# Nanobody variants against head decoration protein

The target is a head decoration protein from Xanthomonadaceae.

Target sequence: MKSTPITATAFKTGNSPFLRGGSATFSNLSASAATLQGSDTEAGTYTTLATLPATSQTEVQNLPQWIKLSAAGTVYALAG

Starting nanobody, numbered sequentially rather than by an antibody scheme: QVQLQESGGGLVQAGGSLRLSCTVSGRLSRTSQLGWFRQAAGKGREFVAAMMVLLEYAYHTDSVKGRFTISKDSAKNTMYLQMNSLKPEDTAVYYCAHKVGGSLRGNPDGSKNWGQGTQVTVSS

Structure prediction before any mutation:
């Protein structure tokens, strides 16, 4: 299955076929929860879009143009 | 609302191998996880292994890591547990389990769907 890794470095959602539709399923492979953040601009203020529980898959809609994790983690996005 | 049916249990000598099957009826969610728990006589049901259906990522309890492998055949709607290097301590009723959205790791609770179980007996 093809997927896009999501890291603490901002990622433009339009650059991925799995994210450009504005929704995706985020798989957190870590034993710790992760926080997905988003912004309409690369250098803007990032706000929380979702908490991704440990070892879980979470559907998130209405993704902004830029997303990242609040801290390093093991998260992958698949098209929603 | 999914239904789970286990098969493949039996009697096997220590050091042997056995493959369990779990056939899934009904529709899985994109966030479904499927897995296996086991229950030894007189004990609680404990987590063995599971996988995220969409990503096909597998995870195991420490005591079976390296010996048990979970896999899925999407065309047959069937999940497998390949059990190698079996020990008498693996003797238990094995249950297939399903959950939407979250991890199967942890104690049994009402958020999980269960099959009927299949007995695995490992003789010394």

All structures and outcomes here are computed predictions, and none has been measured in the lab.

## L55K

Binder L55, in CDR2, rests against target L29. With lysine there, the variant ranks worse than the starting design, which remains the current lead. No reliable binding pose emerges, perhaps because a charged side chain is a poor partner for leucine.

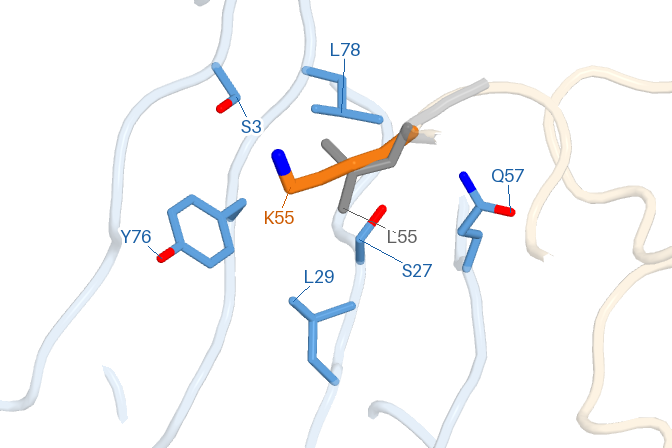
L55K beside target S27, L29, Q57 and L78, with the old side chain gray, the new one orange and target residues blue. In every panel, a dashed line is a polar contact in that particular model; the text follows the consensus of the predictions, so the two can differ.

## Y57N

The ring of binder Y57, also in CDR2, lies against target L29. Asparagine in its place is predicted to diminish binding and is dropped. The complex becomes uncertain, which suggests that a small amide cannot cover the leucine as a flat ring does.

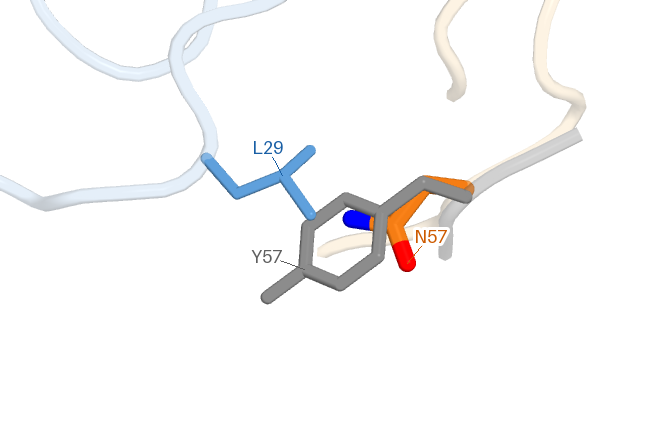
Y57N next to target L29.

## V53R

Binder V53 sits in CDR2 with no steady target contact. The arginine variant underperforms in silico, so valine stays. No dependable pose is found, and lost contacts cannot explain this; valine may help shape the loop.

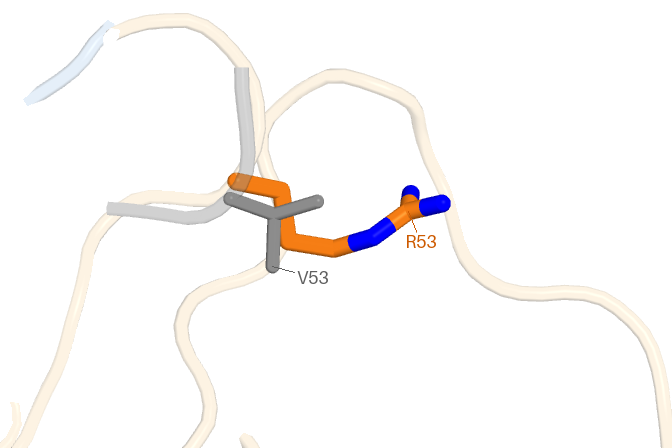
V53R, with no target residue close enough to draw.

## R30S/L54Y

In CDR1, binder R30 hydrogen-bonds to the backbone of target A79, while binder L54 in CDR2 leans on target L78. The double variant is expected to be a stronger binder and becomes the current lead.

S30 only grazes target Q57 and L78, and Y54 lies against target K2 and L78. Other contacts shift too. Binder T31 moves from target Q57 to T25, binder Q33 trades its hydrogen bond to the target T55 backbone for one to Q57, and binder Y57 gains one to the L29 backbone. Binder L55 loosens from target L29. The larger ring or the resettled pose may help, but neither replacement can be credited alone.

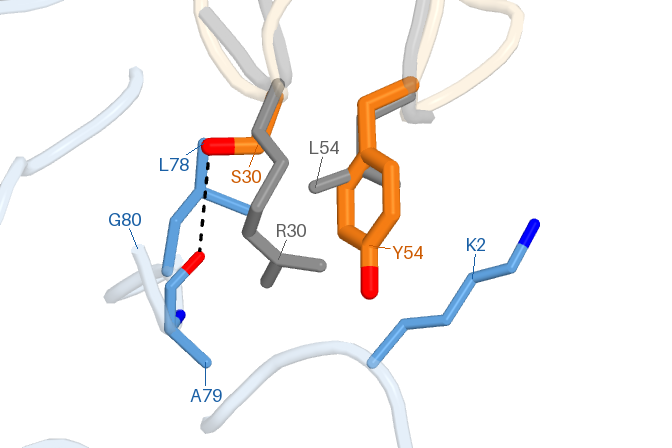
R30S/L54Y near target K2, L78, A79 and G80, with the old binder laid onto the new pose.

## M52S

Binder M52 in CDR2 nestles among target L29, T55, S56 and Q57. Shortening it to serine ranks far worse than the current lead, and methionine is kept. The binder has no convincing placement, probably because serine leaves a gap where a long, flexible nonpolar chain fits.

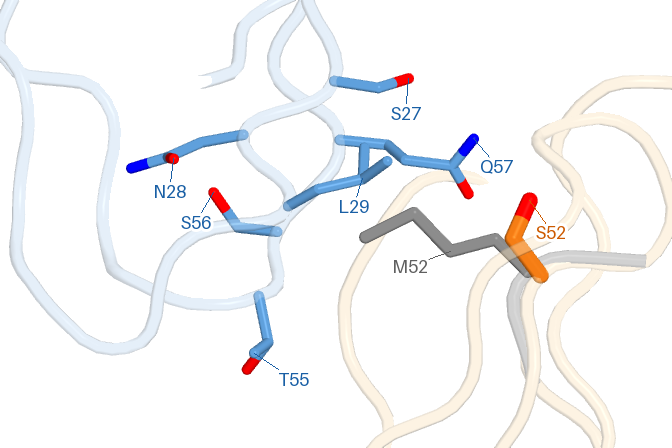
M52S laid onto the earlier design's pose, among target L29, T55, S56 and Q57.

## T31Y/S103R

Binder T31 touches target T25. In CDR3, binder S103 hydrogen-bonds to the backbone and side chain of target T55 and sits against S56. Together, the replacements are predicted to diminish binding sharply, and both are discarded. The pose is unresolved. Either bulky residue could crowd the interface, and arginine also removes a hydroxyl suited to short hydrogen bonds.

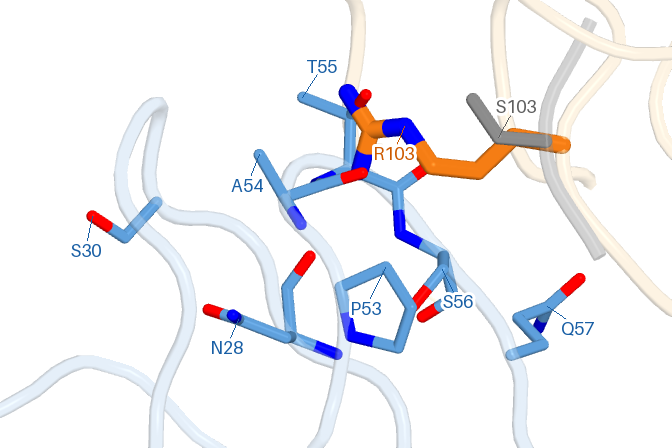
S103R laid onto the earlier design's pose, near target A54, T55, S56 and Q57.

## Y59L

Binder Y59 in CDR2 rests on target T55. The leucine variant ranks about level with the current lead, which keeps its tyrosine.

L59 still touches target T55, so nonpolar bulk may be enough here. Binder S103 loses its contacts with target T55 and S56, but binder L104 gains a backbone-to-backbone hydrogen bond with T55 that may compensate.

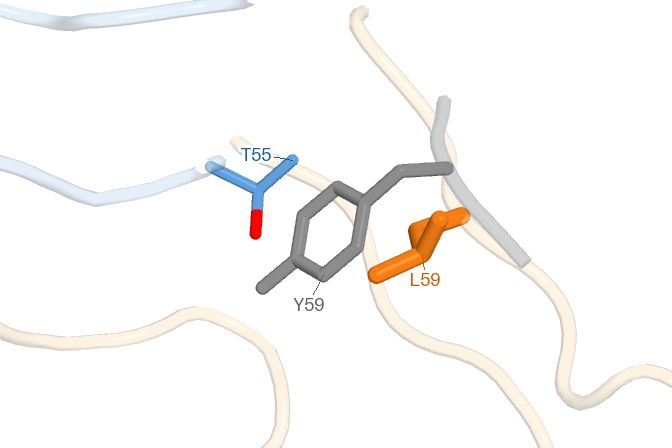
Y59L against target T55.

## G102R

Binder G102 in CDR3 pairs with target Q57 through a backbone-to-backbone hydrogen bond. With arginine, the variant is expected to be a weaker binder and is set aside.

R102 reaches target P53, binder G101 takes over the Q57 pairing, and binder S103 loses its hydrogen bonds to target T55. In CDR1, T31 moves from target T25 to Q57, and Q33 regains its bond to the target T55 backbone. A large side chain seems to push CDR3 out of register with the target strand.

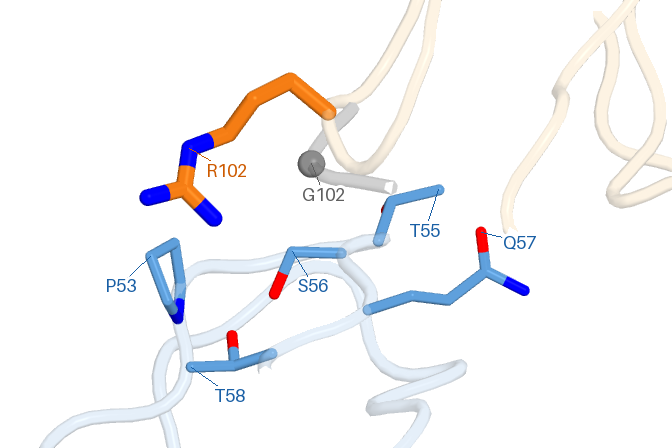
G102R alongside target P53, T55, S56 and Q57.

## S103T

The current lead's S103 hydrogen-bonds to target T55, both backbone and side chain, and touches S56. Threonine outperforms it in silico and is carried forward.

T103 makes the same contacts, so these do not explain the gain. Threonine keeps the hydroxyl, and its branched side chain may favor an extended backbone beside the target strand.

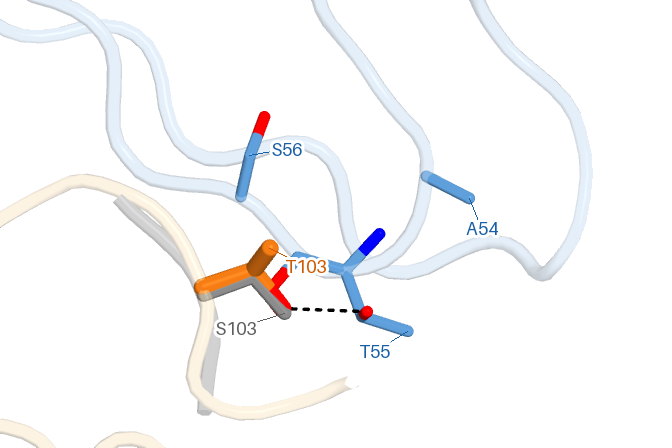
S103T beside target A54, T55 and S56.

## G101D/G102L

Binder G101 only brushes target Q57, while binder G102 pairs with that residue's backbone. Replacing both ranks far worse, and the glycines stay. No trustworthy pose is obtained. This stretch of CDR3 may need glycine's flexibility and small size to approach the strand, though the two effects cannot be separated.

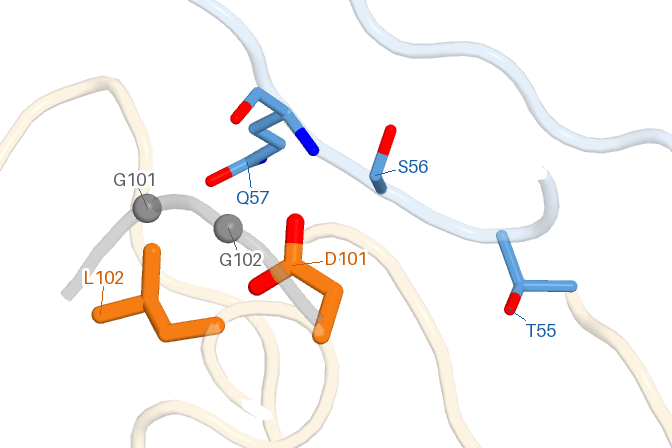
G101D/G102L near target T55, S56 and Q57.

## Y57H

Binder Y57 lies against target L29 and hydrogen-bonds to its backbone. Histidine here is predicted to boost binding, making this variant the current lead.

H57 preserves both interactions, leaving no obvious contact to account for the gain. Given the asparagine result, the site appears to favor a flat ring that can hydrogen-bond, and the more compact ring may fit better.

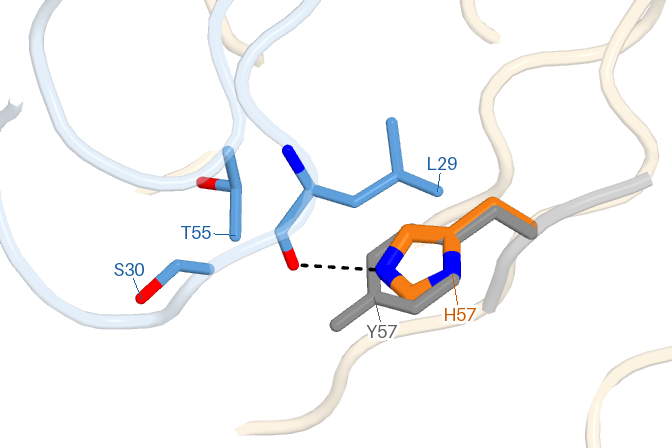
Y57H near target L29, S30 and T55.

## Q33T/Y59Q

Binder Q33 in CDR1 hydrogen-bonds to target Q57, and binder Y59 rests on target T55. The pair underperforms badly in silico and is not kept.

T33 hardly reaches target Q57, while Q59 touches and hydrogen-bonds to target T55. New contacts link binder T31 to target Q57, binder L55 to target L78, and the binder L104 backbone to target T55. However, H57 loses its hydrogen bond to target L29, and T103 loses those to target T55. The new bonds apparently do not make up for the old, and either replacement could be responsible.

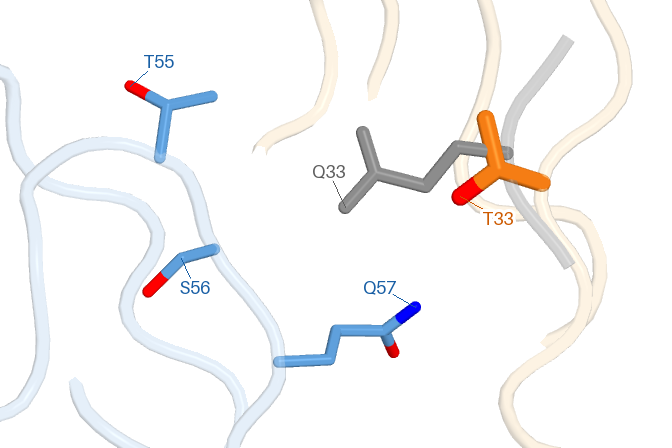
Q33T beside target T55, S56 and Q57.

## S32A/G101S

Binder S32 in CDR1 and G101 in CDR3 each make only faint contact with target Q57. This variant is expected to be a much weaker binder, leaving the current lead unchanged.

A32 stays marginal, and S101 adds a hydrogen bond to the target Q57 backbone. The contacts do not explain the drop; either original residue may support its loop's shape.

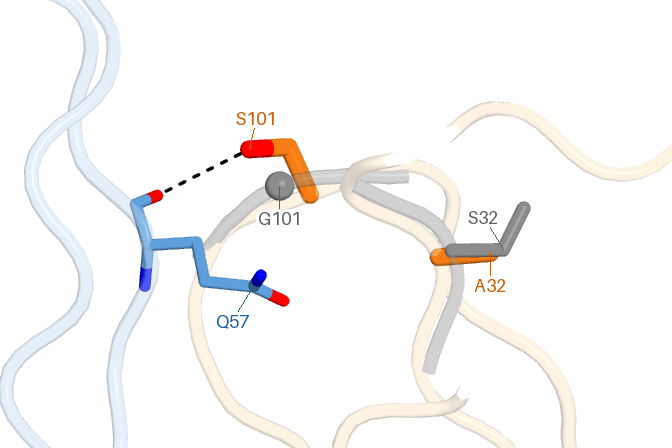
S32A/G101S around target Q57.

## L55S

In the current lead, binder L55 lightly skims target S27, L29, Q57 and L78. Serine is predicted to diminish binding greatly and is rejected. The pose becomes unreliable, suggesting that even a loosely fitted leucine usefully covers this partly hydrophobic patch.

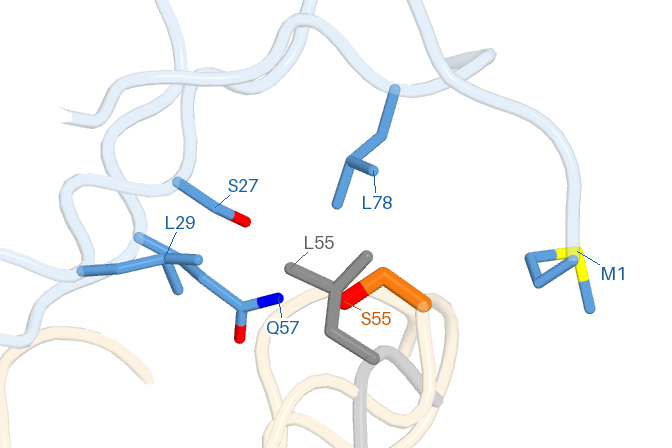
L55S facing target S27, L29, Q57 and L78.

## L55F

Phenylalanine replaces the same binder leucine, with its light contacts to target S27, L29, Q57 and L78. The variant performs about equally in silico, and the current lead retains L55.

F55 settles against target S27, L29, Y76 and L78, while binder R105 in CDR3 loses a hydrogen bond to target T55. The patch seems to accept a large nonpolar group, with the closer fit perhaps offset by that loss.

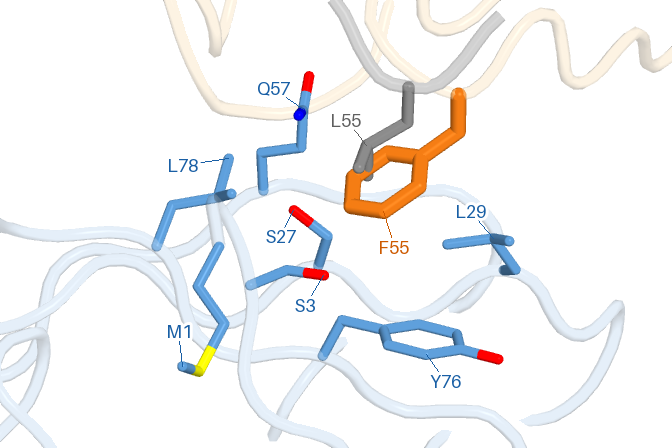
L55F among target S27, L29, Y76 and L78.

## Y54S

The ring of binder Y54 lies on target L78. With serine, the design ranks worse, so tyrosine stays.

S54 scarcely reaches target L78, and binder L55 now presses against that residue instead. Its help appears insufficient, implying that position 54 needs enough bulk to cover the target leucine itself.

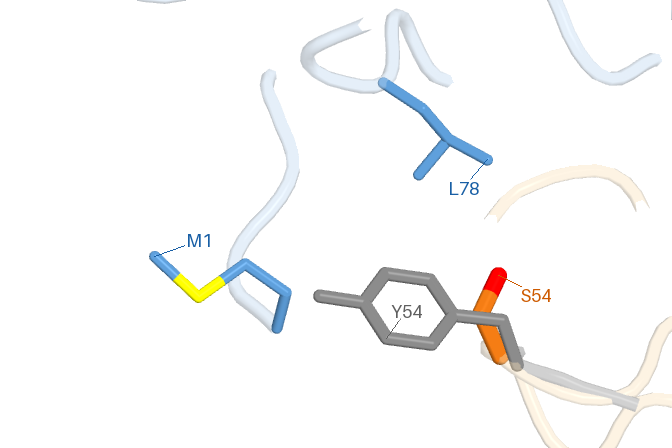
Y54S near target M1 and L78.

## S32R/G101R

Binder S32 and G101, both in slight contact with target Q57, become arginines. The result is expected to be a far weaker binder, and neither replacement is adopted.

R32 remains peripheral, while R101 lies against target E59 and forms a salt bridge with it. The contacts again fail to explain the drop. Losing glycine's backbone freedom would fit all the variants at 101, but each also changes another position.

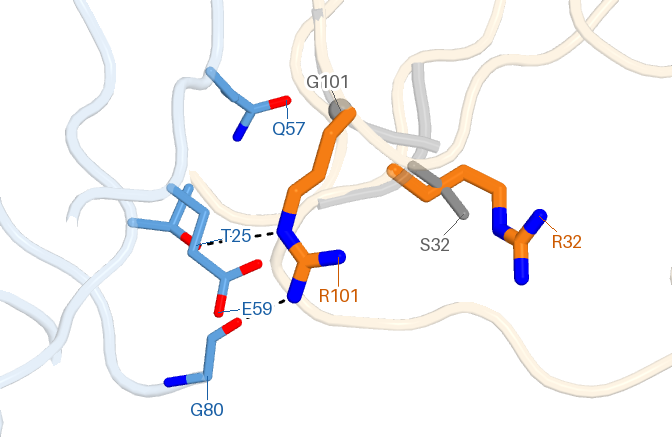
S32R/G101R near target T25, Q57, E59 and G80.

## L55V

Valine replaces binder L55, which grazes target S27, L29, Q57 and L78. It underperforms by a wide margin in silico, and leucine is retained.

V55 keeps faint contact with target S27, L29 and L78 but not Q57, which binder T31 now touches. Alongside the lysine, serine and phenylalanine results, this suggests that the position needs both nonpolar character and reach. Valine's branching near the backbone may also strain the loop.

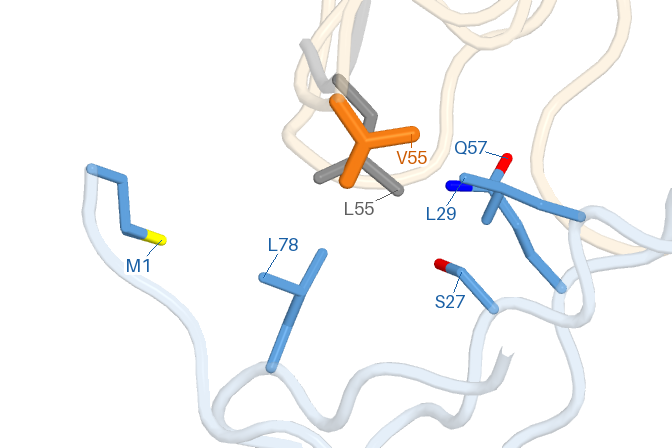
L55V facing target S27, L29, Q57 and L78.

## The resulting design

The best design carries R30S/L54Y/Y57H/S103T. It ranks far better than the starting nanobody, and its interface is predicted with confidence.

Final sequence: QVQLQESGGGLVQAGGSLRLSCTVSGRLSSTSQLGWFRQAAGKGREFVAAMMVYLEHAYHTDSVKGRFTISKDSAKNTMYLQMNSLKPEDTAVYYCAHKVGGTLRGNPDGSKNWGQGTQVTVSS

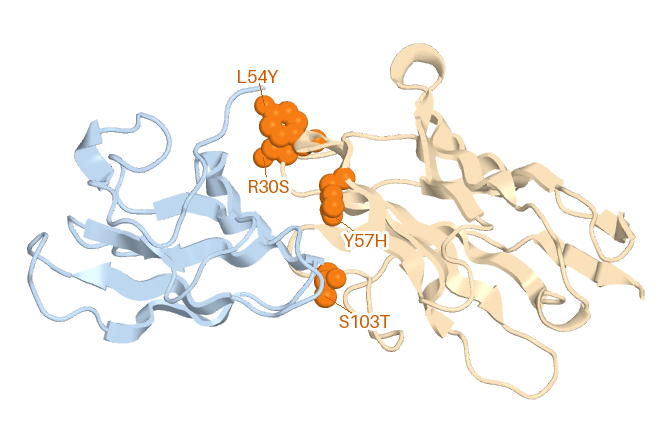
The whole final complex, with the target pale blue, the binder pale orange and side chains that differ from the start as orange spheres.

## What this target wants from a binder

The predictions favor nonpolar cover from CDR2 over target L29 and L78. Binder position 52 suits methionine, which reaches from target L29 to the T55–Q57 strand. Position 54 favors a large side chain such as tyrosine over target L78, and position 55 favors leucine or phenylalanine. At 57, histidine does best, touching target L29 and hydrogen-bonding to its backbone. Position 59 accepts tyrosine or leucine against target T55.

Along the target T55–Q57 strand, the predictions favor hydrogen bonds from a compact CDR3. Binder G102 pairs with the target Q57 backbone, T103 supplies a small hydroxyl-bearing side chain at target T55 and S56, and R105 also bonds to T55. From CDR1, Q33 bonds to target Q57 and T31 rests on target T25.

The modelled results argue against serine at binder 52 or 54, short or charged residues at 55, asparagine at 57, and arginine at 53 or 102. Binder G101 is best left in place, although that evidence comes only from paired replacements. An added hydrogen bond or salt bridge does not by itself improve predicted binding, while modest replacements that preserve existing contacts can.